Editing a nanobody against a DUF4145 domain protein

The target is a DUF4145 domain-containing protein from the Telluria group of bacteria, possibly a single domain of it. Its site is a mostly helical surface of acidic, polar and hydrophobic side chains, bordered by an N-terminal loop. The binder is a nanobody, and numbering is sequential along each chain.

Target: MGGMRPDLLPDQQWKLMLGSFIHEFSRLEAHVFILCARSIGTDDTRKLTFGKRLDRIKASLKQQSPANSEGMLGLLREARGLAEFRNGLLHNTAFHGMGGSAPQMEEMEARLQQLELLLDALALA

Starting nanobody: QVQLVESGGGLVQAEGSLRLSCLVSGDIFNILWMGWYRQAPGKQREFVARIGYTGGITYADSVRGRFTISKDNSKKTLYLQMGSLQPEDTAVYYCRLRSGGSYWGQGTQVTVSS

In silico complex, binder last:
């Protein structure tokens, strides 16, 4: 009985997407940590929130290479938007059940895809 | 246990068409999306197209309008219809299945001659 199992129940699929998003977001956090630490060192980076790390990377890029930083600034903007999405998930979805509702499935999929493409772009840079 | 086998690659003249297939075999649970990547000689592997659980489709800008991704769940097969092929589309094309982690095929060579 080998073969591809086409789908789980929507609630289980939503949980897989959430878990995958959280896991991939931790990889984004690691990338941002490393970039920030290259500018201000590991100890100072540990004192900052994710958003403040993005601010420091942005400032460093504008100061060191303003003409050549447009692509990376765009990636940092995407990272901030994904962090805002994550924060909304933690506050709104956790209080209303395990998987949210069907209208959130398409957005969760889109945000996971955006995050994975962002990580691909950061690996190239 | 899970295997992805690409087929349909080959040599084609510029402006020609090819259809790639990716057969999924073995037991797989919790598929988030399936897609195609490609790698030209001396370059890093790049995203081409994906189709998600909800049916949402994303294309790289370089192929939008020329390539079409689709799937046939009953045949456990992912497709990439490639039209208006150009020499810069020459690459090894890989199928990717994303679940909790990723599975990759061995790749199929596409060569577009001028």
């Amino acid at each position: 009985m080998g073969g591809m199992r086409p789908d789980l129940l929507p609630d289980q699929q939503w949980k897989l997407m959430l878990g995958s998003f959280i896991h991939e977001f931790s990889r984004l956090e690691a990338h941002v940590f490393i970039l920030c630490a290259r500018s201000i060192g590991t100890d100072d980076t540990r004192k900052l929130t994710f958003g403040k790390r993005l601010d420091r990377i942005k400032a460093s890029l504008k100061q060191q290479s303003p003409a050549n930083s447009e692509g990376m600034l765009g990636l940092l903007r995407e990272a901030r938007g994904l962090a805002e999405f994550r924060n909304g998930l933690l506050h709104n979805t956790a209080f209303h059940g395990m998987g949210g509702s069907a209208p959130q499935m398409e957005e969760m999929e889109a945000r996971l895809q955006q995050l994975e493409l962002l990580l691909d772009a950061l690996a190239l840079a | 246990q899970v295997q992805l086998v690409e087929s349909g690659g080959g040599l084609v003249q510029a402006e020609g068409s090819l259809r790639l297939s990716c057969l999924v075999s073995g037991d797989i649970f919790n598929i988030l999306w399936m897609g195609w990547y490609r790698q030209a000689p001396g370059k890093q592997r790049e995203f081409v197209a994906r189709i998600g659980y909800t049916g949402g489709i994303t294309y790289a800008d370089s192929v939008r309008g020329r390539f079409t991704i689709s799937k046939d769940n009953s045949k456990k097969t992912l497709y990439l219809q490639m039209g208006s092929l150009q020499p810069e589309d020459t690459a090894v094309y890989y199928c990717r299945l994303r679940s909790g982690g990723s599975y990759w095929g061995q790749g199929t060579q596409v060569t577009v001659s001028s």

All structures and outcomes here are computed rather than measured, and real binding may differ. Each step edits the baseline, the best design so far, and its edits carry forward only if it improves on that design.

Step 1. If the binder is given p.Leu32Ile and p.Thr58Tyr, it is predicted to bind better, and this becomes the baseline. In CDR1, Ile32 keeps leucine's contacts with target Leu16 and Met17 and adds Leu112. In CDR2, Tyr58 rests against target Gln113, to which threonine donated or accepted a hydrogen bond. Broader nonpolar contact may explain the gain, though neither edit is isolated.

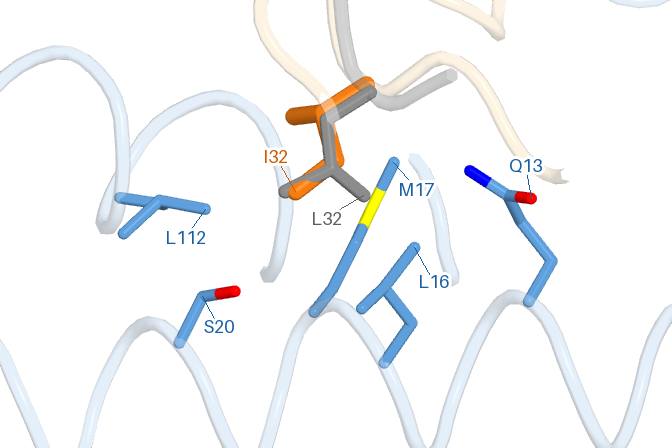
p.Leu32Ile near target Leu16, Met17 and Leu112, with the old side chain gray, the new one orange and target residues blue. In every panel, a dashed line is a polar contact in that particular model; the text goes by what most predictions agree on, which may be fewer bonds.

Step 2. The p.Asp27Asn, p.Thr54Tyr variant's predicted grip is looser than before. Neutral Asn27 in CDR1 gives up a salt bridge to target Arg5. Tyr54 in CDR2 keeps the backbone hydrogen bond to target Glu109 but loses threonine's side-chain bond, and neighboring Tyr53 loses its packing, perhaps through crowding.

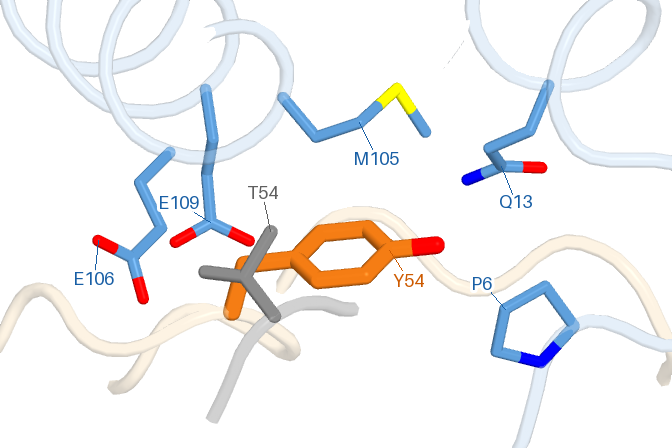
p.Thr54Tyr beside target Met105, Glu106 and Glu109.

Step 3. Binding is modelled for p.Phe29Ile with p.Arg96Gln, which together help, giving a new baseline. Phe29 in CDR1 only grazed target Arg5, and neither new residue, Ile29 or Gln96 in CDR3, holds a steady contact. The effect seems indirect: binder Trp33 now leans on target Leu112 and Glu116, losing its hydrogen bond to the latter, and binder Tyr58 reaches target Glu109.

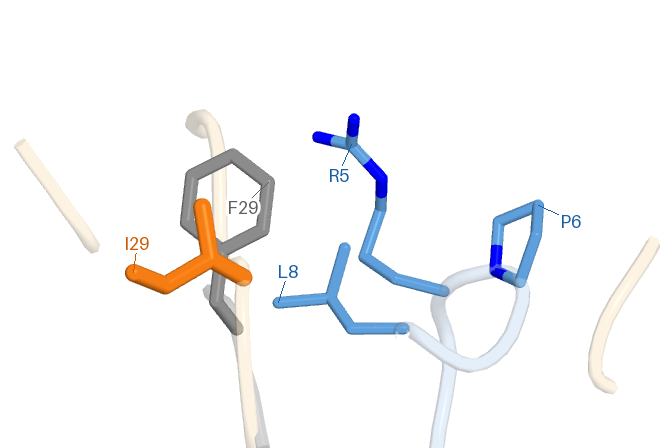
p.Phe29Ile near target Arg5, Pro6 and Leu8.

Step 4. Combining p.Ile29Asp and p.Arg98Ile is predicted to strongly disfavor complex formation, and no reliable pose emerges. Ile29 had no lasting contact, but Arg98 in CDR3 formed salt bridges with target Glu24 and Glu116. Isoleucine cannot pair with these acids, a plausible cause.

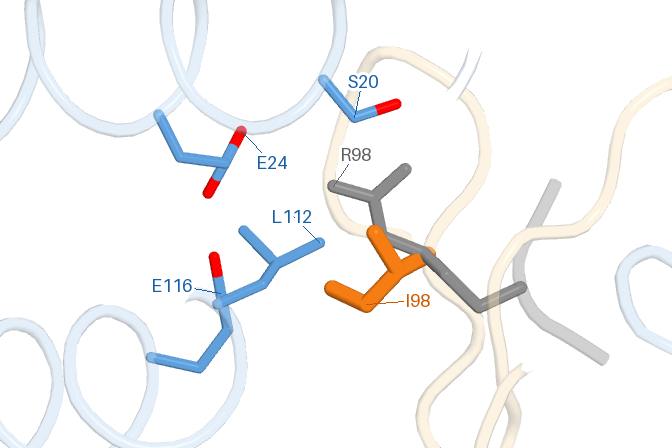
p.Arg98Ile with target Glu24 and Glu116.

Step 5. Variant p.Ile28Leu, p.Ser99Glu behaves in the model as a compromised binder. Position 28 in CDR1 still just brushes target Arg5, as position 99 in CDR3 does target Ser20, while binder Tyr58 loses target Ala110. These small shifts explain little, though added negative charge may suit an acidic site poorly.

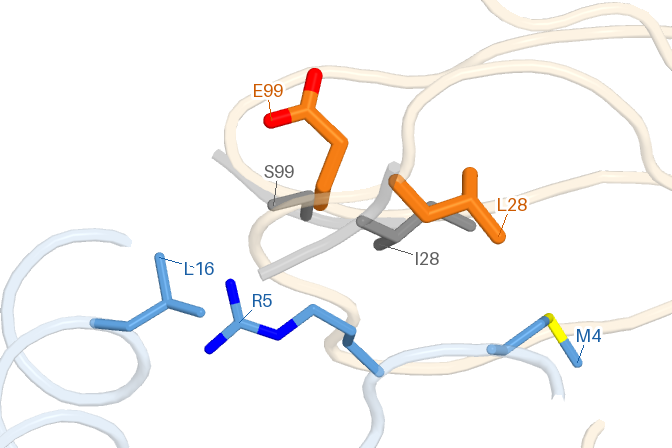
p.Ile28Leu and p.Ser99Glu with target Met4, Arg5 and Leu16.

Step 6. The p.Trp33Ser, p.Arg50Tyr variant is assessed next, and its predicted binding is far weaker than the baseline's, with no dependable pose. Trp33 covered target Leu112, Gln113 and Glu116, while Arg50 in CDR2 hydrogen-bonded to Gln113 and paired with Glu116. Serine lacks the surface and tyrosine the charge, so either loss could be responsible.

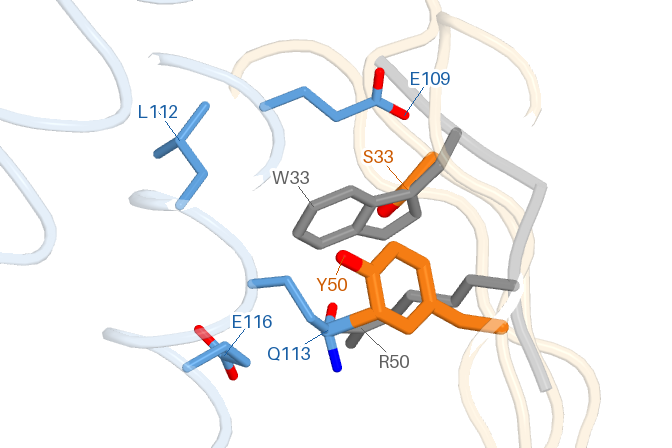
p.Trp33Ser and p.Arg50Tyr facing target Leu112, Gln113 and Glu116.

Step 7. If the binder is given p.Asp27Glu and p.Gly56Arg, it is expected to bind about the same, so the baseline stands. Since step 3, position 27 has had no steady partner, and glutamate finds none. Arg56 in CDR2 skims target Glu109 and Ala110 without forming a salt bridge.

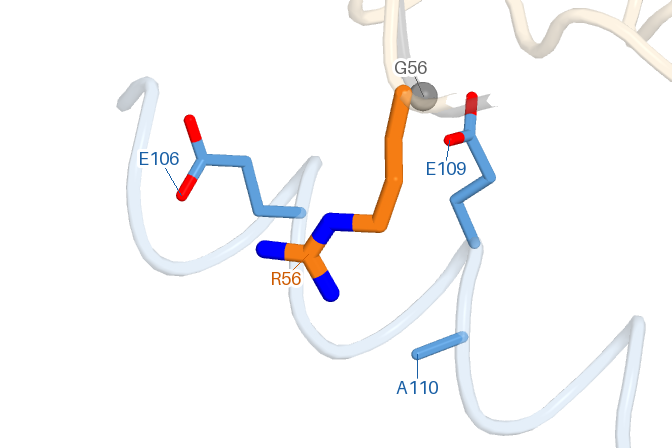
p.Gly56Arg near target Glu106, Glu109 and Ala110.

Step 8. The p.Ile28Val, p.Ile32Met variant's modelled grip is far looser than before. Val28 remains marginal, near the target's N-terminal loop. Met32 keeps target Met17 but trades Leu16 and Leu112 for Ser20, and binder Tyr58 loses packing too. The hydrophobic patch may need isoleucine's compact, branched shape.

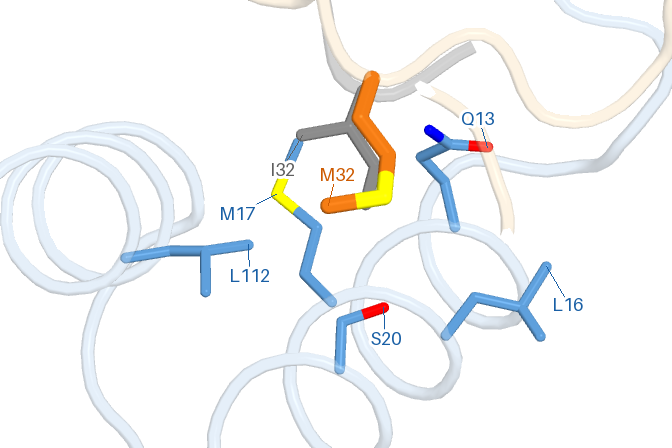
p.Ile32Met among target Leu16, Met17, Ser20 and Leu112.

Step 9. Binding is modelled for p.Ile29Pro with p.Tyr53Asp, which together hurt. Position 29 stays out of contact. Tyr53 lay against target Asp7 and Gln13, its backbone bonded to Glu109. The binder now adopts a different pose, with Asp53 close to the like charge of target Glu78.

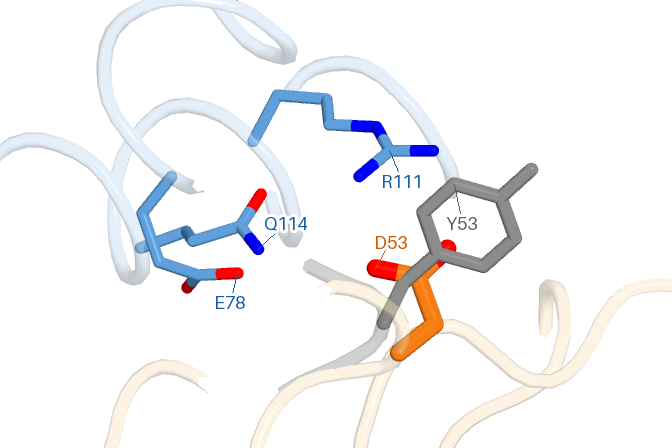
p.Tyr53Asp with target Glu78, Arg111 and Gln114, the old binder laid onto the new pose.

Step 10. Pairing p.Tyr53Ser with p.Gly100Asp likely disfavors complex formation in the model. Ser53 keeps the backbone bond to target Glu109 and hydrogen-bonds to Gln13, but that may not replace the ring's packing. Asp100 in CDR3, like glycine before it, only brushes target Leu16.

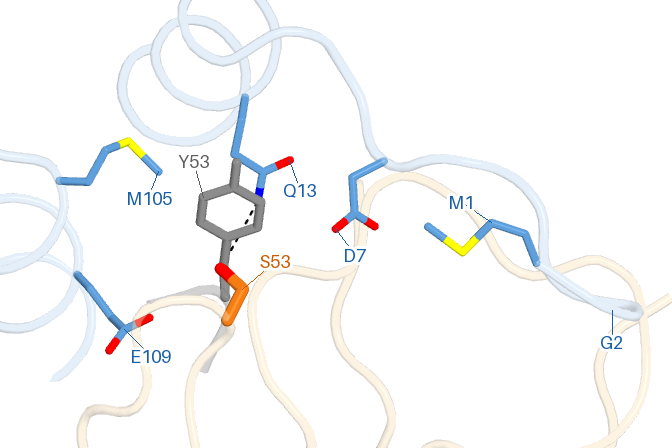
p.Tyr53Ser near target Asp7, Gln13 and Glu109.

Step 11. Variant p.Ile31Leu, p.Tyr58Leu is predicted to be a severely compromised binder. Leu31 in CDR1 preserves the backbone bond to target Gln13. Leu58 loses tyrosine's hydrogen bond to target Glu109 and its packing across Glu109, Ala110 and Gln113. Binder Arg50 switches from target Glu116 to Glu109, suggesting that the ring helps position CDR2.

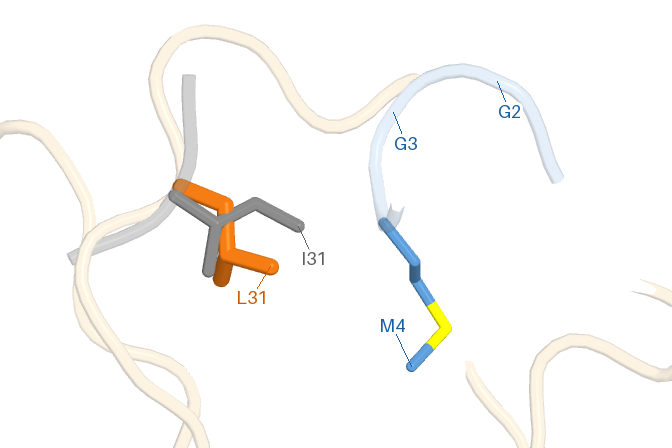
p.Ile31Leu near target Gly2, Gly3 and Met4.

Step 12. For p.Ile32Ser with p.Gly52Ser, computed binding is far weaker than the baseline's, and the pose is uncertain. Small, polar serine is a poor substitute for Ile32 against target Leu16, Met17 and Leu112. Gly52 in CDR2 sat just touching target Glu109, where a side chain may lack room.

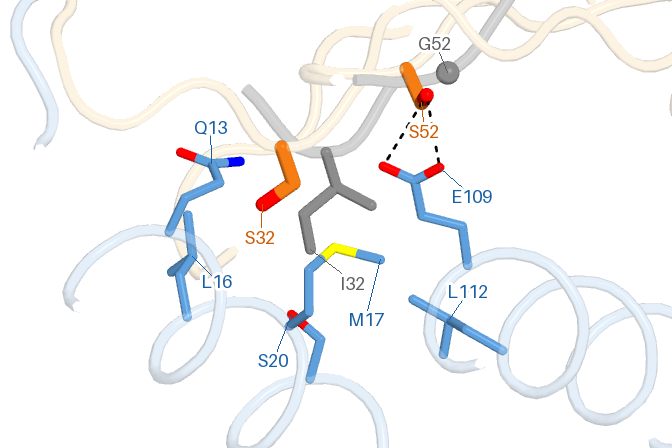
p.Ile32Ser and p.Gly52Ser with target Leu16, Met17, Glu109 and Leu112.

Step 13. If the binder is given p.Ile31Leu and p.Tyr53Asp, it is predicted to bind far worse, without a credible pose. Ile31's backbone bond to target Gln13 survived leucine in step 11. Suspicion falls more on Asp53, which replaces a ring with an acid near target Asp7 and Glu109, although Leu31 may contribute.

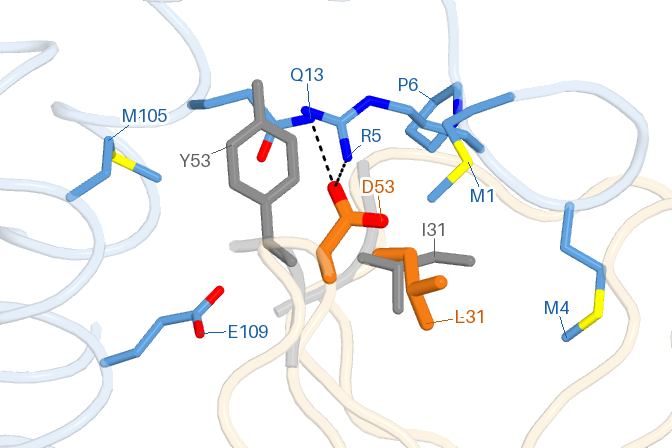
p.Tyr53Asp and p.Ile31Leu with target Met4, Gln13 and Glu109.

Step 14. The p.Gly52Ser, p.Tyr53Asp variant's predicted grip is much looser than before. Ser52 still grazes target Glu109, but Asp53 loses the backbone bond to it and scarcely reaches Gln13. As the pose shifts, binder Ile32 leaves target Leu112 and binder Arg50 leaves target Glu116, so a disturbance in CDR2 appears to spread.

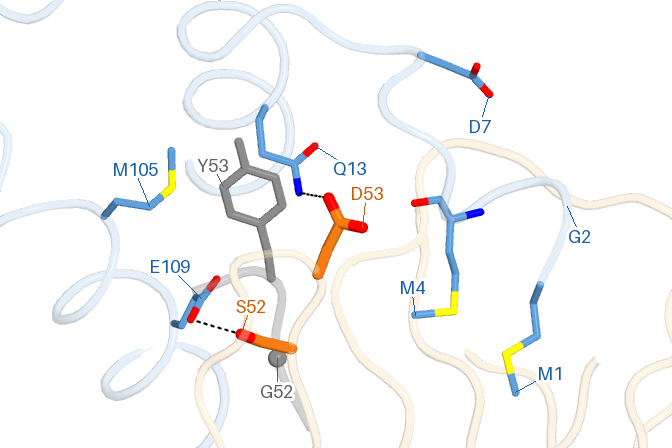
p.Tyr53Asp and p.Gly52Ser near target Asp7, Gln13 and Glu109.

Step 15. Binding is modelled for p.Gly52His with p.Arg98Tyr, which together hurt greatly and leave no trustworthy pose. Histidine adds bulk beside target Glu109, and tyrosine cannot reproduce arginine's salt bridges to target Glu24 and Glu116. The second loss echoes step 4, again without being isolated.

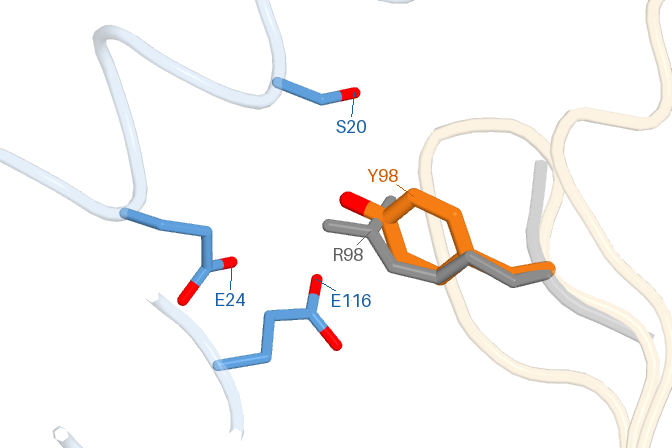
p.Arg98Tyr with target Ser20, Glu24 and Glu116, the variant laid onto the earlier design's pose.

Step 16. Together, p.Arg50His and p.Tyr53Val are expected to strongly disfavor complex formation. Shorter, mostly neutral His50 still touches target Gln113 but loses the hydrogen bond to it and the salt bridge to Glu116. Val53 keeps its backbone bond but exchanges target Asp7 and Gln13 for Pro6. New contacts with the target's N-terminal loop apparently do not compensate.

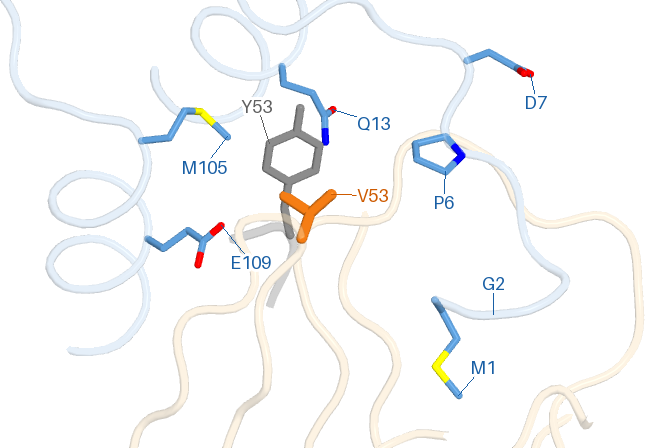
p.Tyr53Val near target Pro6, Asp7, Gln13 and Glu109.

Step 17. Variant p.Tyr53Phe, p.Tyr58Ile behaves in the model as a compromised binder. Phe53 retains target Gln13 and the backbone bond, swapping Asp7 for Met105. Ile58 keeps only target Gln113, having no hydroxyl to offer Glu109. As in step 11, binder Arg50 loses target Glu116 when Tyr58 is replaced.

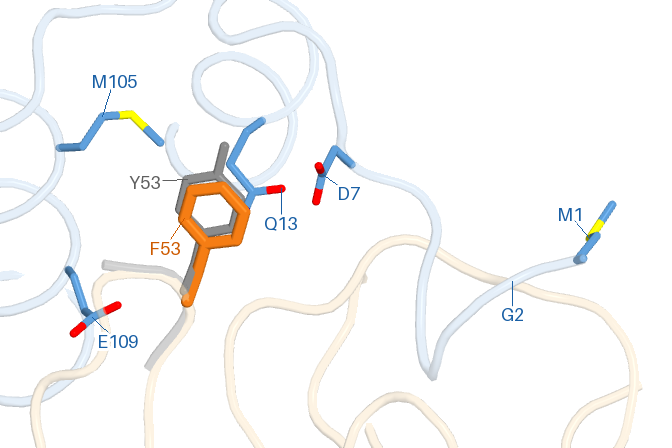
p.Tyr53Phe near target Asp7, Gln13, Met105 and Glu109.

Step 18. For p.Arg50Asn with p.Thr54Gln, predicted binding is far weaker than the baseline's, and no convincing pose is found. Asparagine lacks the reach and charge that linked Arg50 to target Glu116. Glutamine may be too long to copy Thr54, which nestled against target Met105 and Glu106 while hydrogen-bonding to Glu109.

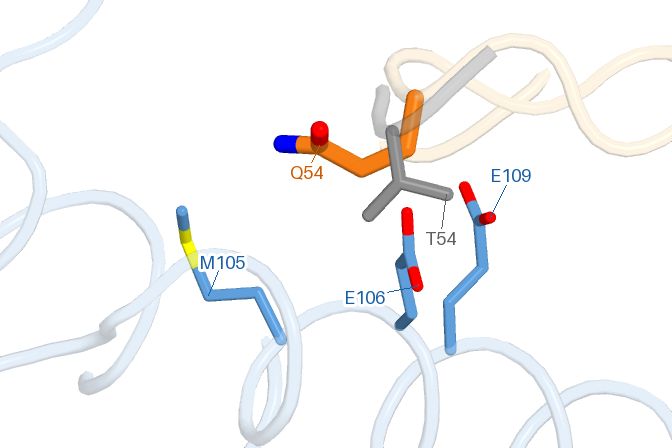
p.Thr54Gln beside target Met105, Glu106 and Glu109.

Step 19. If the binder is given p.Gly26Ala and p.Asp27Arg, it is predicted to bind about the same, and the baseline stands. Neither CDR1 position holds a steady contact before or after, though binder Ile28 now rests on target Arg5. Even charge reversal seems tolerated at this edge.

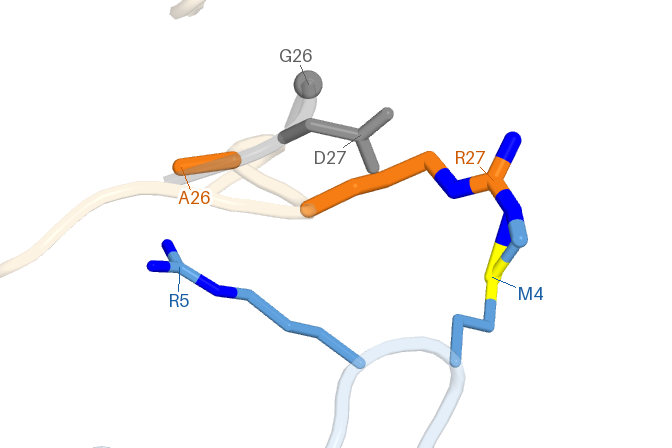
p.Asp27Arg and p.Gly26Ala near target Met4 and Arg5.

The best design is that of step 3, carrying p.Phe29Ile, p.Leu32Ile, p.Thr58Tyr and p.Arg96Gln. It is predicted to bind far better than the starting nanobody, with moderate confidence in the interface.

Final nanobody: QVQLVESGGGLVQAEGSLRLSCLVSGDIINIIWMGWYRQAPGKQREFVARIGYTGGIYYADSVRGRFTISKDNSKKTLYLQMGSLQPEDTAVYYCQLRSGGSYWGQGTQVTVSS

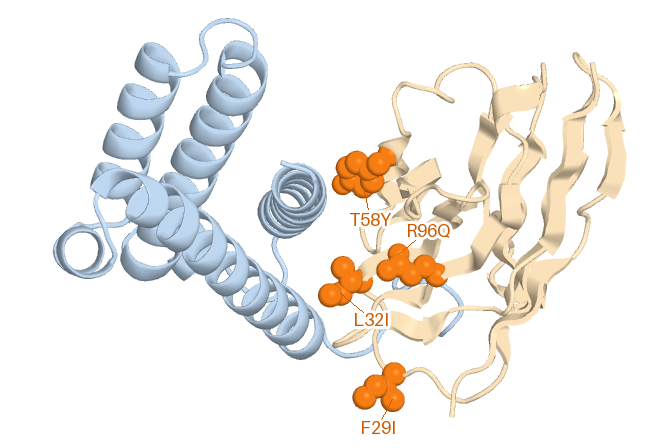
The final complex, with the target pale blue, the binder pale orange and side chains that differ from the start as orange spheres.

Because every step pairs edits, preferences at single positions are inferences. The predictions favor binder arginines at 50 and 98, facing target Glu116 and, for Arg98, Glu24. They favor a branched isoleucine at 32 on the target's Leu16, Met17 and Leu112 patch, with the broad ring of Trp33 alongside. Around target Glu109, they favor a CDR2 with tiny Gly52, aromatic Tyr53, the short hydroxyl side chain of Thr54, and Tyr58 supplying both ring and hydrogen bond. Binder positions 26, 27 and 56 appear tolerant. The changes to avoid are removing the arginines' charge, replacing the aromatic rings with smaller side chains, enlarging positions 52 or 54, and placing an acid at 53 against this already acidic surface.